# A minibinder at the surface of a DUF6894 domain-containing protein

## The starting complex

The starting design is an 89-residue minibinder that lays its second helix against a DUF6894 domain-containing protein from the Rhizobium/Agrobacterium group.

Target sequence: MVKYFLNVDLKDGFIPDTEGLDFLNLERATAEVISGMRDIIVEHIQQGETLALRAISITDDAGHLISIVTLADAVNGFLPGIKVSGLG

Starting binder sequence: NRNGRNYIIYLYIGGKLKEVININELLEKLDLSEEDLENYQIFTFIQLRAFQRALAEQGYSEEEIEKRIREKAKKIKEQILRYLKEKSQ

Here is the predicted structure of the unmutated complex.
């Protein structure tokens, strides 16, 4: 298990994660971040609301920046196959 | 609008949508804008959803996951309170 900190970068603020979460590895932490961001994106699109979320910065126990997952990263590959079903 | 909006975090646990934290309660303790509440809703959702999925991957039962989610939610409230106090000077 590896402890990573999921810090949230927003349009009007930045919220540090002071406790961290345990993941099997960075790949899993990144996957969970992307999945969560996609859920938030879908919700905001469906509601017609602006989205304040810009990125999530993944840091380690020593405070080193390991990765940044941007909104663009989360949507990449997420929307290319959106289809209207049931028309007909 | 604010009268019909609640900043409550829900997660699917065991196939049921369950309330895990209500951040509207912070309004009584702090003078929060709707923007602040939205920001903390996003933060809280990311934290709890990542935690839930990580625990599921580790093989924890749904019951244990829910228990740990609720414990984490309490800690997140404390973190939010500390952060907001520091931000407000």
């Amino acid at each position: 298990m590896v402890k990573y900190f999921l810090n949230v970068d927003l349009k009007d603020g930045f919220i540090p994660d002071t406790e961290g979460l345990d993941f099997l590895n960075l790949e899993r932490a990144t996957a969970e971040v992307i999945s969560g961001m996609r859920d938030i994106i879908v919700e905001h699109i469906q509601q017609g609301e602006t989205l304040a979320l810009r990125a999530i910065s993944i840091t380690d126990d020593a405070g080193h920046l390991i990765s940044i997952v941007t909104l663009a990263d989360a949507v990449n590959g997420f929307l290319p196959g959106i289809k209207v079903s049931g028309l007909g | 609008n604010r009268n019909g909006r609640n900043y409550i975090i829900y997660l699917y646990i065991g196939g049921k949508l369950k309330e895990v934290i209500n951040i509207n309660e912070l309004l009584e303790k702090l003078d929060l804008s709707e923007e602040d509440l939205e920001n903390y809703q996003i933060f809280t959702f990311i934290q709890l959803r990542a935690f839930q999925r990580a625990l599921a991957e580790q093989g924890y039962s749904e019951e244990e996951i829910e228990k740990r989610i609720r414990e984490k939610a309490k800690k997140i409230k404390e973190q939010i309170l500390r952060y907001l106090k520091e931000k407000s000077q």

All structures and effects on binding described here are computed by a predictive model, and none is measured.

On binder helix 2, I42, F43, F45 and I46 meet a largely nonpolar surface formed by the target's strands, loops and a helix. Farther along, binder R49, R53 and E57 form salt bridges with target D39, E32 and R28, respectively. Binder helix 3 runs beside the target segment from F14 to L21. Each variant is made from the best design so far, the incumbent, and compared with it.

## The middle of helix 2 and its surroundings

As for F43G, the binder ends up with far worse predicted binding than the starting design. The F43 ring rests against target V8, I15, P16 and D17, and with glycine the model finds no reliable placement for the binder. The ring probably serves as a hydrophobic anchor, and it is retained.

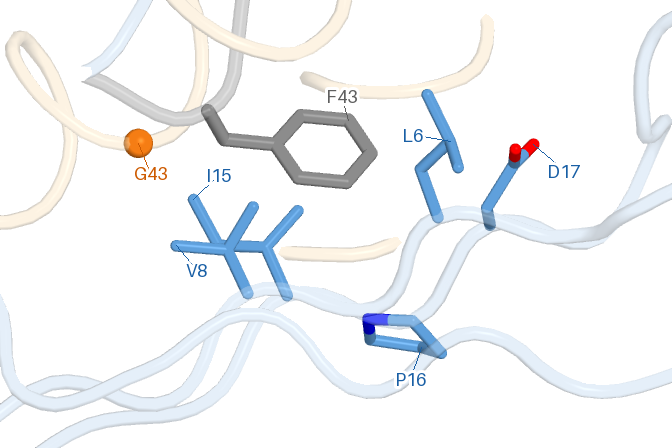
Binder mutation F43G, with the old side chain in gray, the new residue in orange and target L6, V8, I15, P16 and D17 in blue. Here and below, any dashes link polar atoms that lie close in one sampled model; the text follows the consensus of the predictions, so the two can differ.

Set against the incumbent, A50Q is predicted to underperform by a wide margin. Alanine only grazes target L6, L21, F23 and E32, and the glutamine variant has no dependable bound arrangement. The space between these residues may be too tight for a long polar side chain.

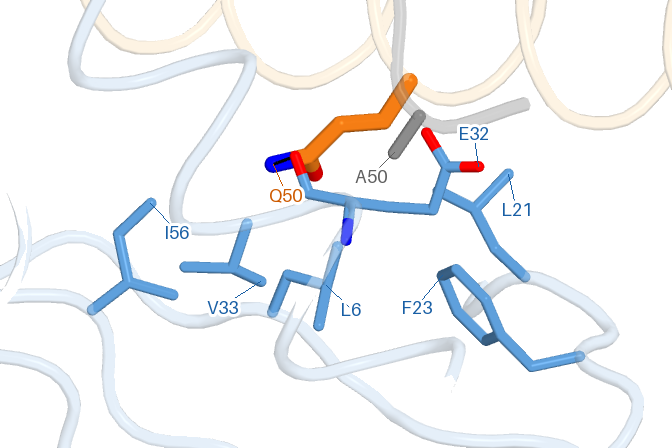
Binder mutation A50Q among target L6, L21, F23, E32, V33 and I56.

N6V leaves the design a stronger predicted binder and becomes the incumbent. Neither residue at this loop position makes a lasting target contact, and elsewhere binder K72 stops resting on target L21. The contacts do not explain the gain.

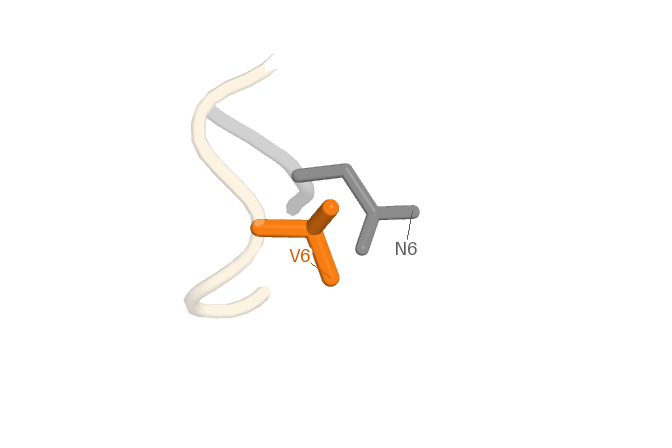
Binder mutation N6V, with no target residue near enough to be drawn.

Variant K72Y is modelled as roughly affinity-preserving and is not adopted. On helix 3, tyrosine keeps the lysine's hydrogen bond to the backbone of target G20 and adds packing against target E19 and L21. Binder R5 also engages target H44, but binder Q47 loses its hydrogen bond and packing with target D17. These changes may offset one another.

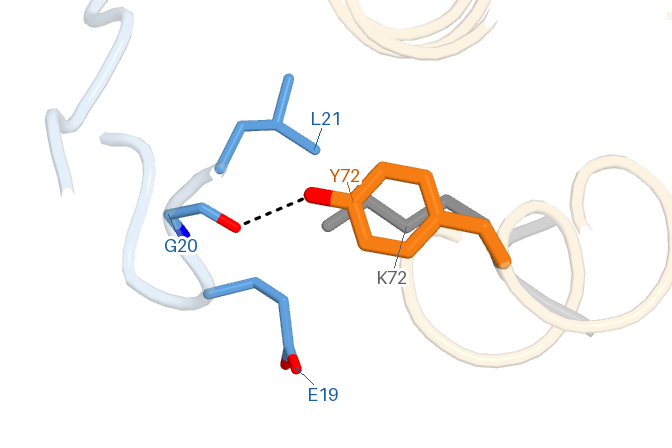
Binder mutation K72Y beside target E19, G20 and L21.

With I46G, the design is expected to bind far worse. From helix 2, isoleucine fits against target G36, M37, I40 and I56, and without it the complex cannot be modelled with confidence. A glycine such as target G36 leaves a hollow on a helix surface, which the branched side chain plausibly helps fill.

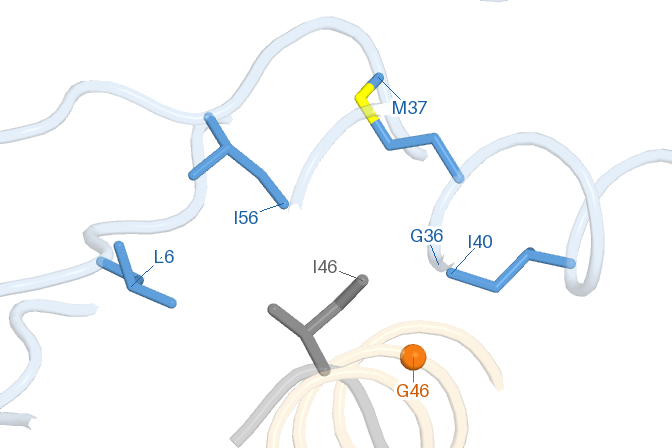
Binder mutation I46G facing target L6, G36, M37, I40 and I56.

In the predicted ranking, F43M falls far below the incumbent. The aromatic contact with target V8, I15, P16 and D17 again gives way to an uncertain placement. Since flexible, nonpolar methionine also fails to replace phenylalanine, the site appears to need the shape and rigidity of the ring as well as its hydrophobicity.

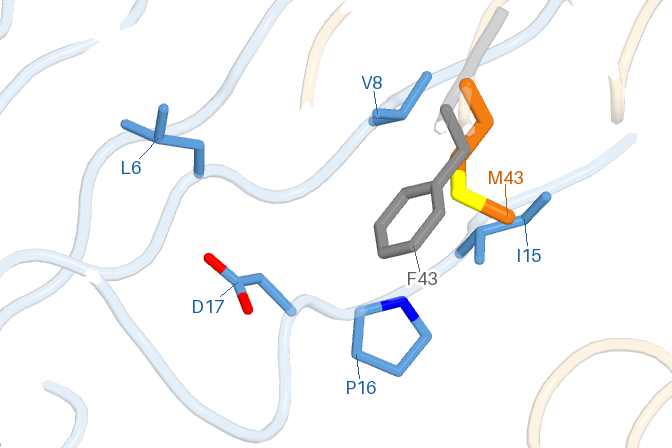
Binder mutation F43M near target L6, V8, I15, P16 and D17.

## Helix 2 along the target's strands

Y40M makes the design a stronger binder in the model and is carried forward. Methionine lies against target I15, as tyrosine does, and binder Y83 now reaches I15 too, while binder Q47 loses its hydrogen bond to target D17. The slimmer side chain may let helices 2 and 3 share this nonpolar spot.

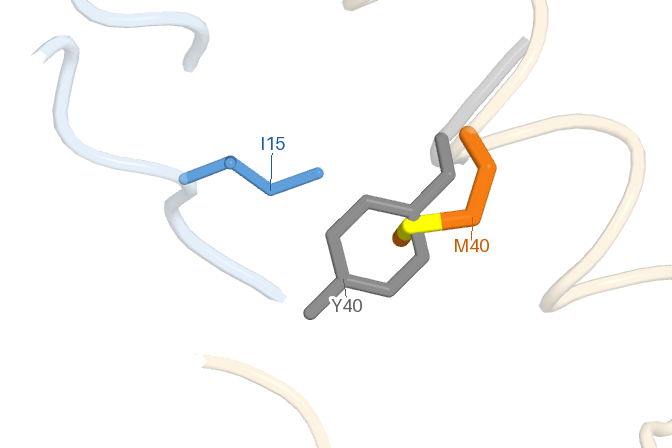
Binder mutation Y40M next to target I15.

Variant N39D is predicted to enhance affinity and becomes the incumbent. Aspartate touches target L10 just as asparagine does, so the contacts offer no explanation. One possibility is that the negative charge stabilizes the early turns of helix 2, as acidic residues often do near a helix's amino end.

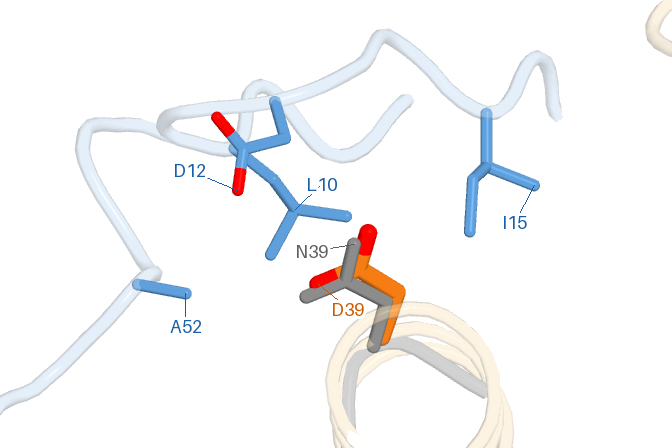
Binder mutation N39D with target L10, D12, I15 and A52.

As for A50G, computed binding ends up about as good as before, and alanine stays. The methyl contact with target F23 disappears, while the glycine backbone hydrogen-bonds to target E32. Taken with A50Q, this suggests that small size matters more here than the methyl group itself.

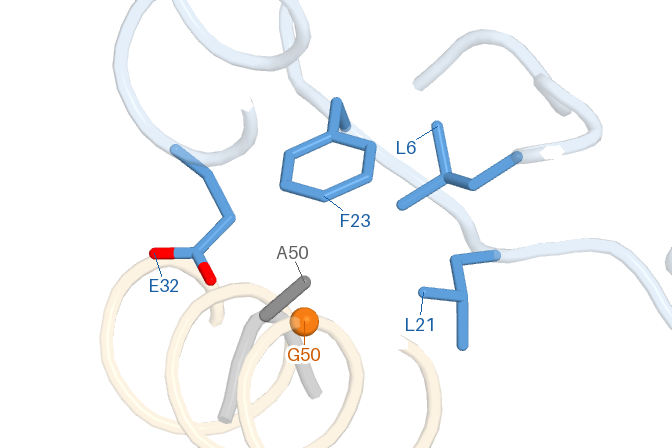
Binder mutation A50G among target L6, L21, F23 and E32.

Compared with the incumbent, binder mutation D39L underperforms in the prediction. Leucine extends the contact from target L10 to V8, G13, F14 and I15, but binder M40, F45 and A54 lose their respective contacts with target I15, G36 and F23. The bulkier residue may displace its neighbor and shift the helix, so that added local packing costs fit elsewhere.

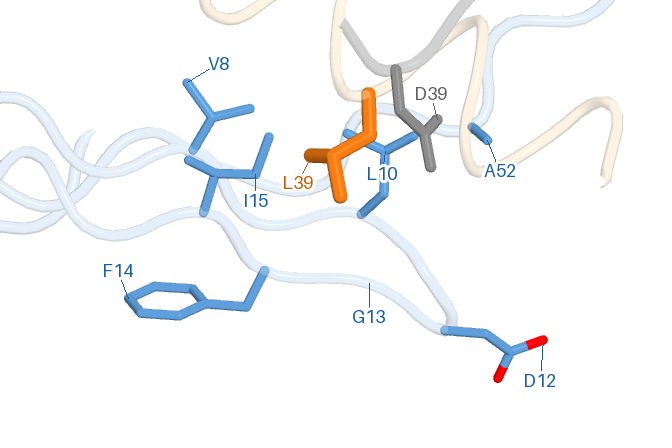
Binder mutation D39L near target V8, L10, G13, F14 and I15.

## The polar rim

Q58Y leaves the design a weaker predicted binder. At the far end of helix 2, tyrosine preserves glutamine's contact with target M1 and adds a hydrogen bond to the backbone of target D22. These contacts do not account for the decline, and glutamine is kept.

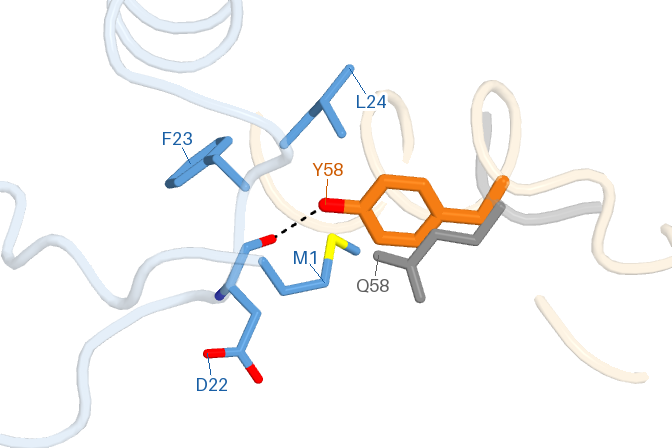
Binder mutation Q58Y beside target M1, D22, F23 and L24.

Variant R82S is modelled as sharply affinity-lowering. The helix 3 arginine only brushes target T18, and serine has no consistent partner. Among the changes on helix 2, binder R49 loses its salt bridge to target E32 and its hold on target S35. The penalty may therefore be indirect, since the local contact seems too slight to explain it.

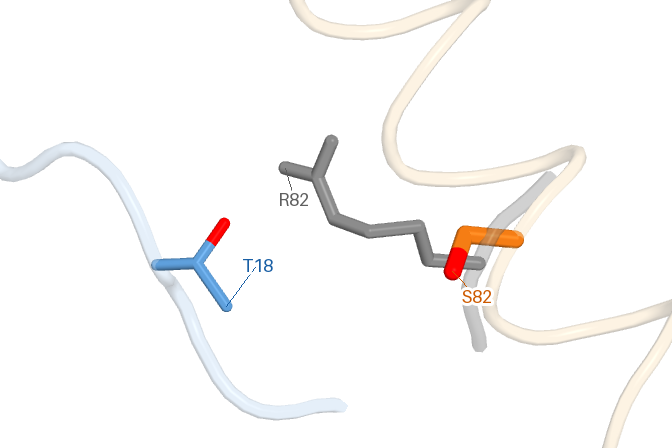
Binder mutation R82S near target T18.

With R53D, the design is expected to bind worse. A salt bridge from helix 2 to target E32 is replaced by two carboxylates close together, and binder R49 also loses its bridge to that glutamate. Repulsion on this acidic face of the target helix is the likely cause.

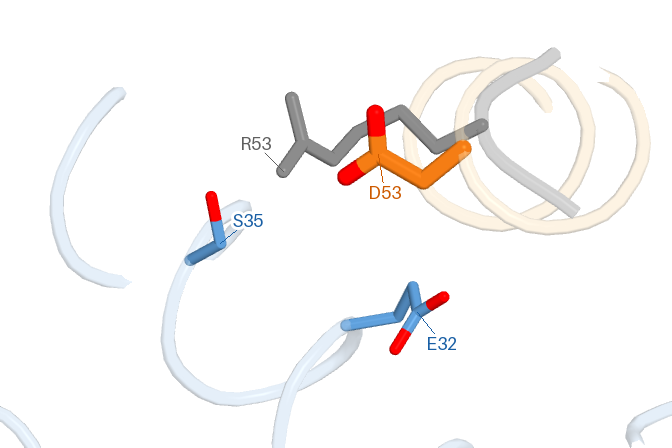
Binder mutation R53D opposite target E32 and S35.

A54Y trails the incumbent in predicted binding. Alanine on helix 2 sits against target F23, whereas tyrosine lies against target M1 and D22. Binder Q58 loses touch with target M1, and binder K75 with target E19. The rigid ring may crowd this end of the interface.

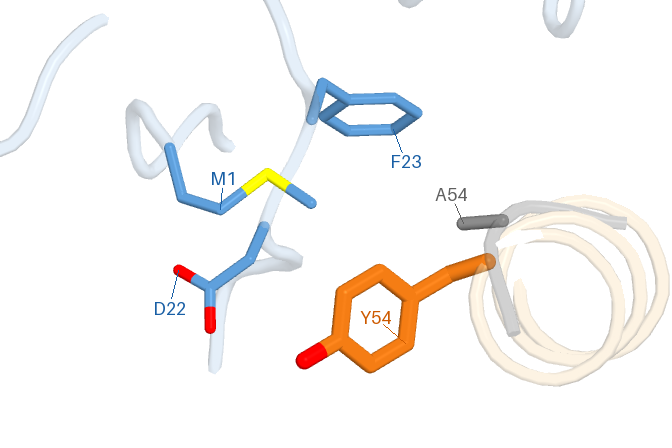
Binder mutation A54Y with target M1, D22 and F23.

A54V+K87H leaves the design a far weaker binder in the model. In the incumbent, A54 meets target F23, and K87 on helix 3 only skims target D12; the variant yields no trustworthy complex. A beta-branched valine could fit poorly in this helical site, but the two mutations' effects cannot be separated.

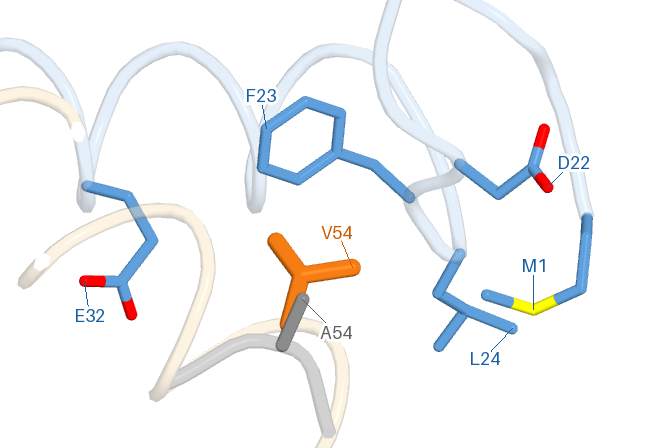
Binder mutation A54V, laid onto the earlier design's pose, with target M1, D22, F23, L24 and E32.

Variant R49P is predicted to lower affinity greatly. Arginine forms salt bridges with target E32 and D39, hydrogen-bonds to target S35 and lies across S35 and G36. Proline maintains none of this, and binder M40, F45 and A54 also lose contacts. Both the missing polar network and distortion of helix 2 by proline probably contribute.

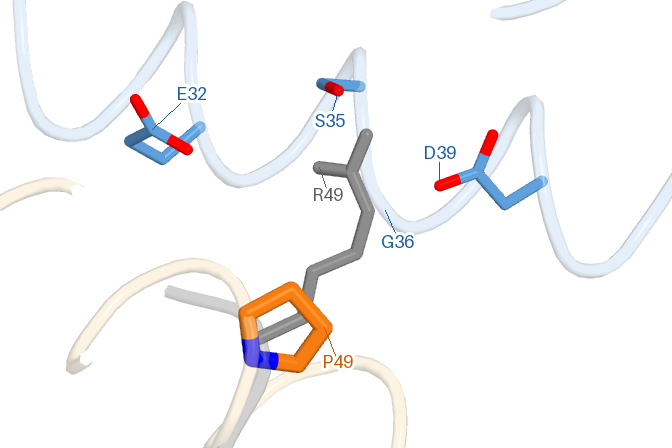
Binder mutation R49P facing target E32, S35, G36 and D39.

As for R53K+A54Q, the binder ends up with better predicted binding, and both mutations are carried forward. Lysine retains the salt bridge to target E32. Glutamine exchanges alanine's contact with target F23 for packing against target D22 and a hydrogen bond to its backbone, while binder Q58 leaves target M1. A flexible amide may suit this strand better than a tyrosine ring, although neither mutation can be credited alone.

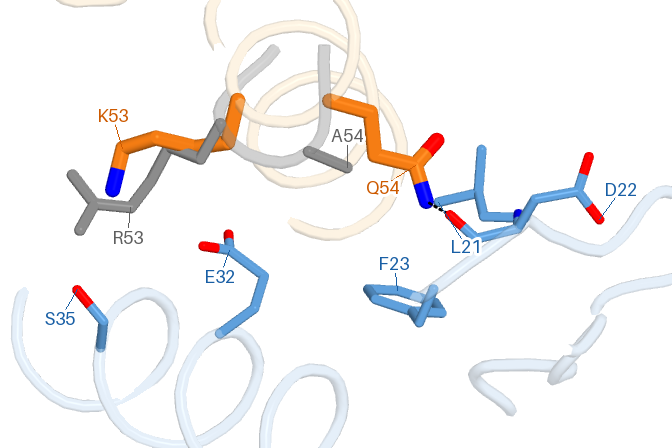
Binder mutations R53K+A54Q with target L21, D22, F23, E32 and S35.

## Positions beyond the contact surface

Against the new incumbent, S33D+E62I is computed to underperform heavily. Neither position, one in a loop and one in helix 3, holds a target contact before or after. Binder R2 and R5 gain interactions with target E49 and H44, respectively, while binder R49 loses its salt bridge to target E32. An indirect shift is possible, but the cause and each mutation's share remain unclear.

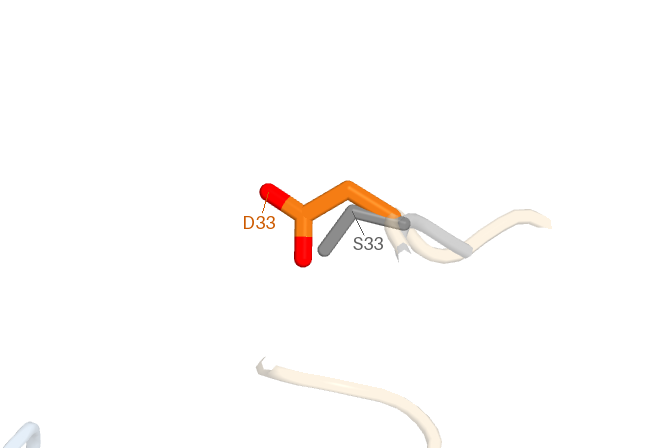
Binder mutation S33D, with no target residue within drawing range.

Y12V leaves the design about an equally good predicted binder, and the incumbent stands. Neither tyrosine nor valine engages the target from strand 1, and binder I46 gains a contact with target V8. Valine generally suits strands, which may explain the tolerance.

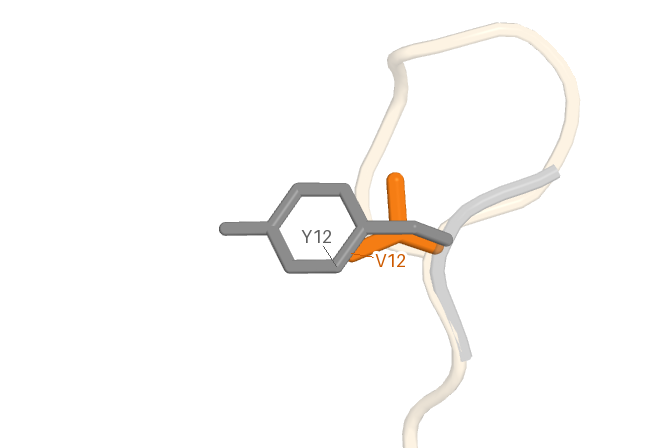
Binder mutation Y12V, with no target residue close enough to appear.

## The interface as a whole

The best design carries N6V+N39D+Y40M+R53K+A54Q. Its predicted binding is far better than that of the starting design, and its interface is modelled with confidence.

Final binder sequence: NRNGRVYIIYLYIGGKLKEVININELLEKLDLSEEDLEDMQIFTFIQLRAFQKQLAEQGYSEEEIEKRIREKAKKIKEQILRYLKEKSQ

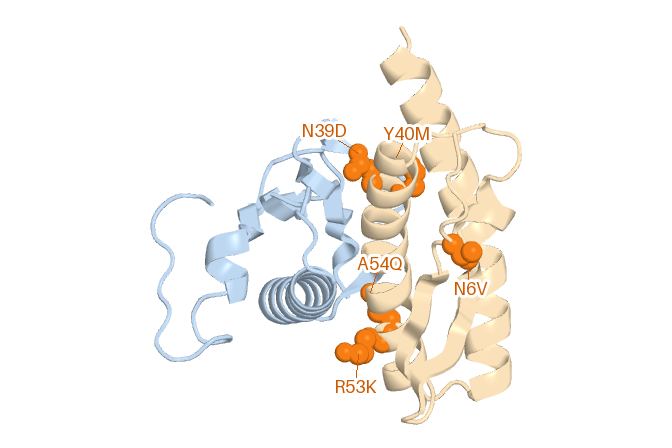
The final complex, with the target in pale blue, the binder in pale orange and side chains that differ from the start as orange spheres.

The predictions favor a helix with a closely fitted hydrophobic center. Binder position 43 calls for phenylalanine against target V8, I15 and P16, and position 46 for a substantial nonpolar side chain such as isoleucine against target G36, I40 and I56. Position 50 should stay small. Earlier in the helix, aspartate at 39 and methionine at 40 are the preferred residues among those tried.

At the rim, the predictions favor positive charge facing the acidic residues of the target helix: arginine at binder position 49, spanning target E32, S35 and D39, and a basic residue at 53. Lysine at 53 does well when paired with glutamine at 54, which reaches the backbone of target D22. Binder R82, hydrogen-bonded to target T18 in the final design, is worth keeping, as is binder V6, although its benefit is unexplained.

The model disfavors glycine at either hydrophobic anchor, methionine at 43, proline at 49, glutamine at 50 and an acidic residue opposite target E32. Leucine at binder position 39 and tyrosine at 54 or 58 all make new contacts yet lower predicted binding, so added bulk around the center is no dependable route to a better design.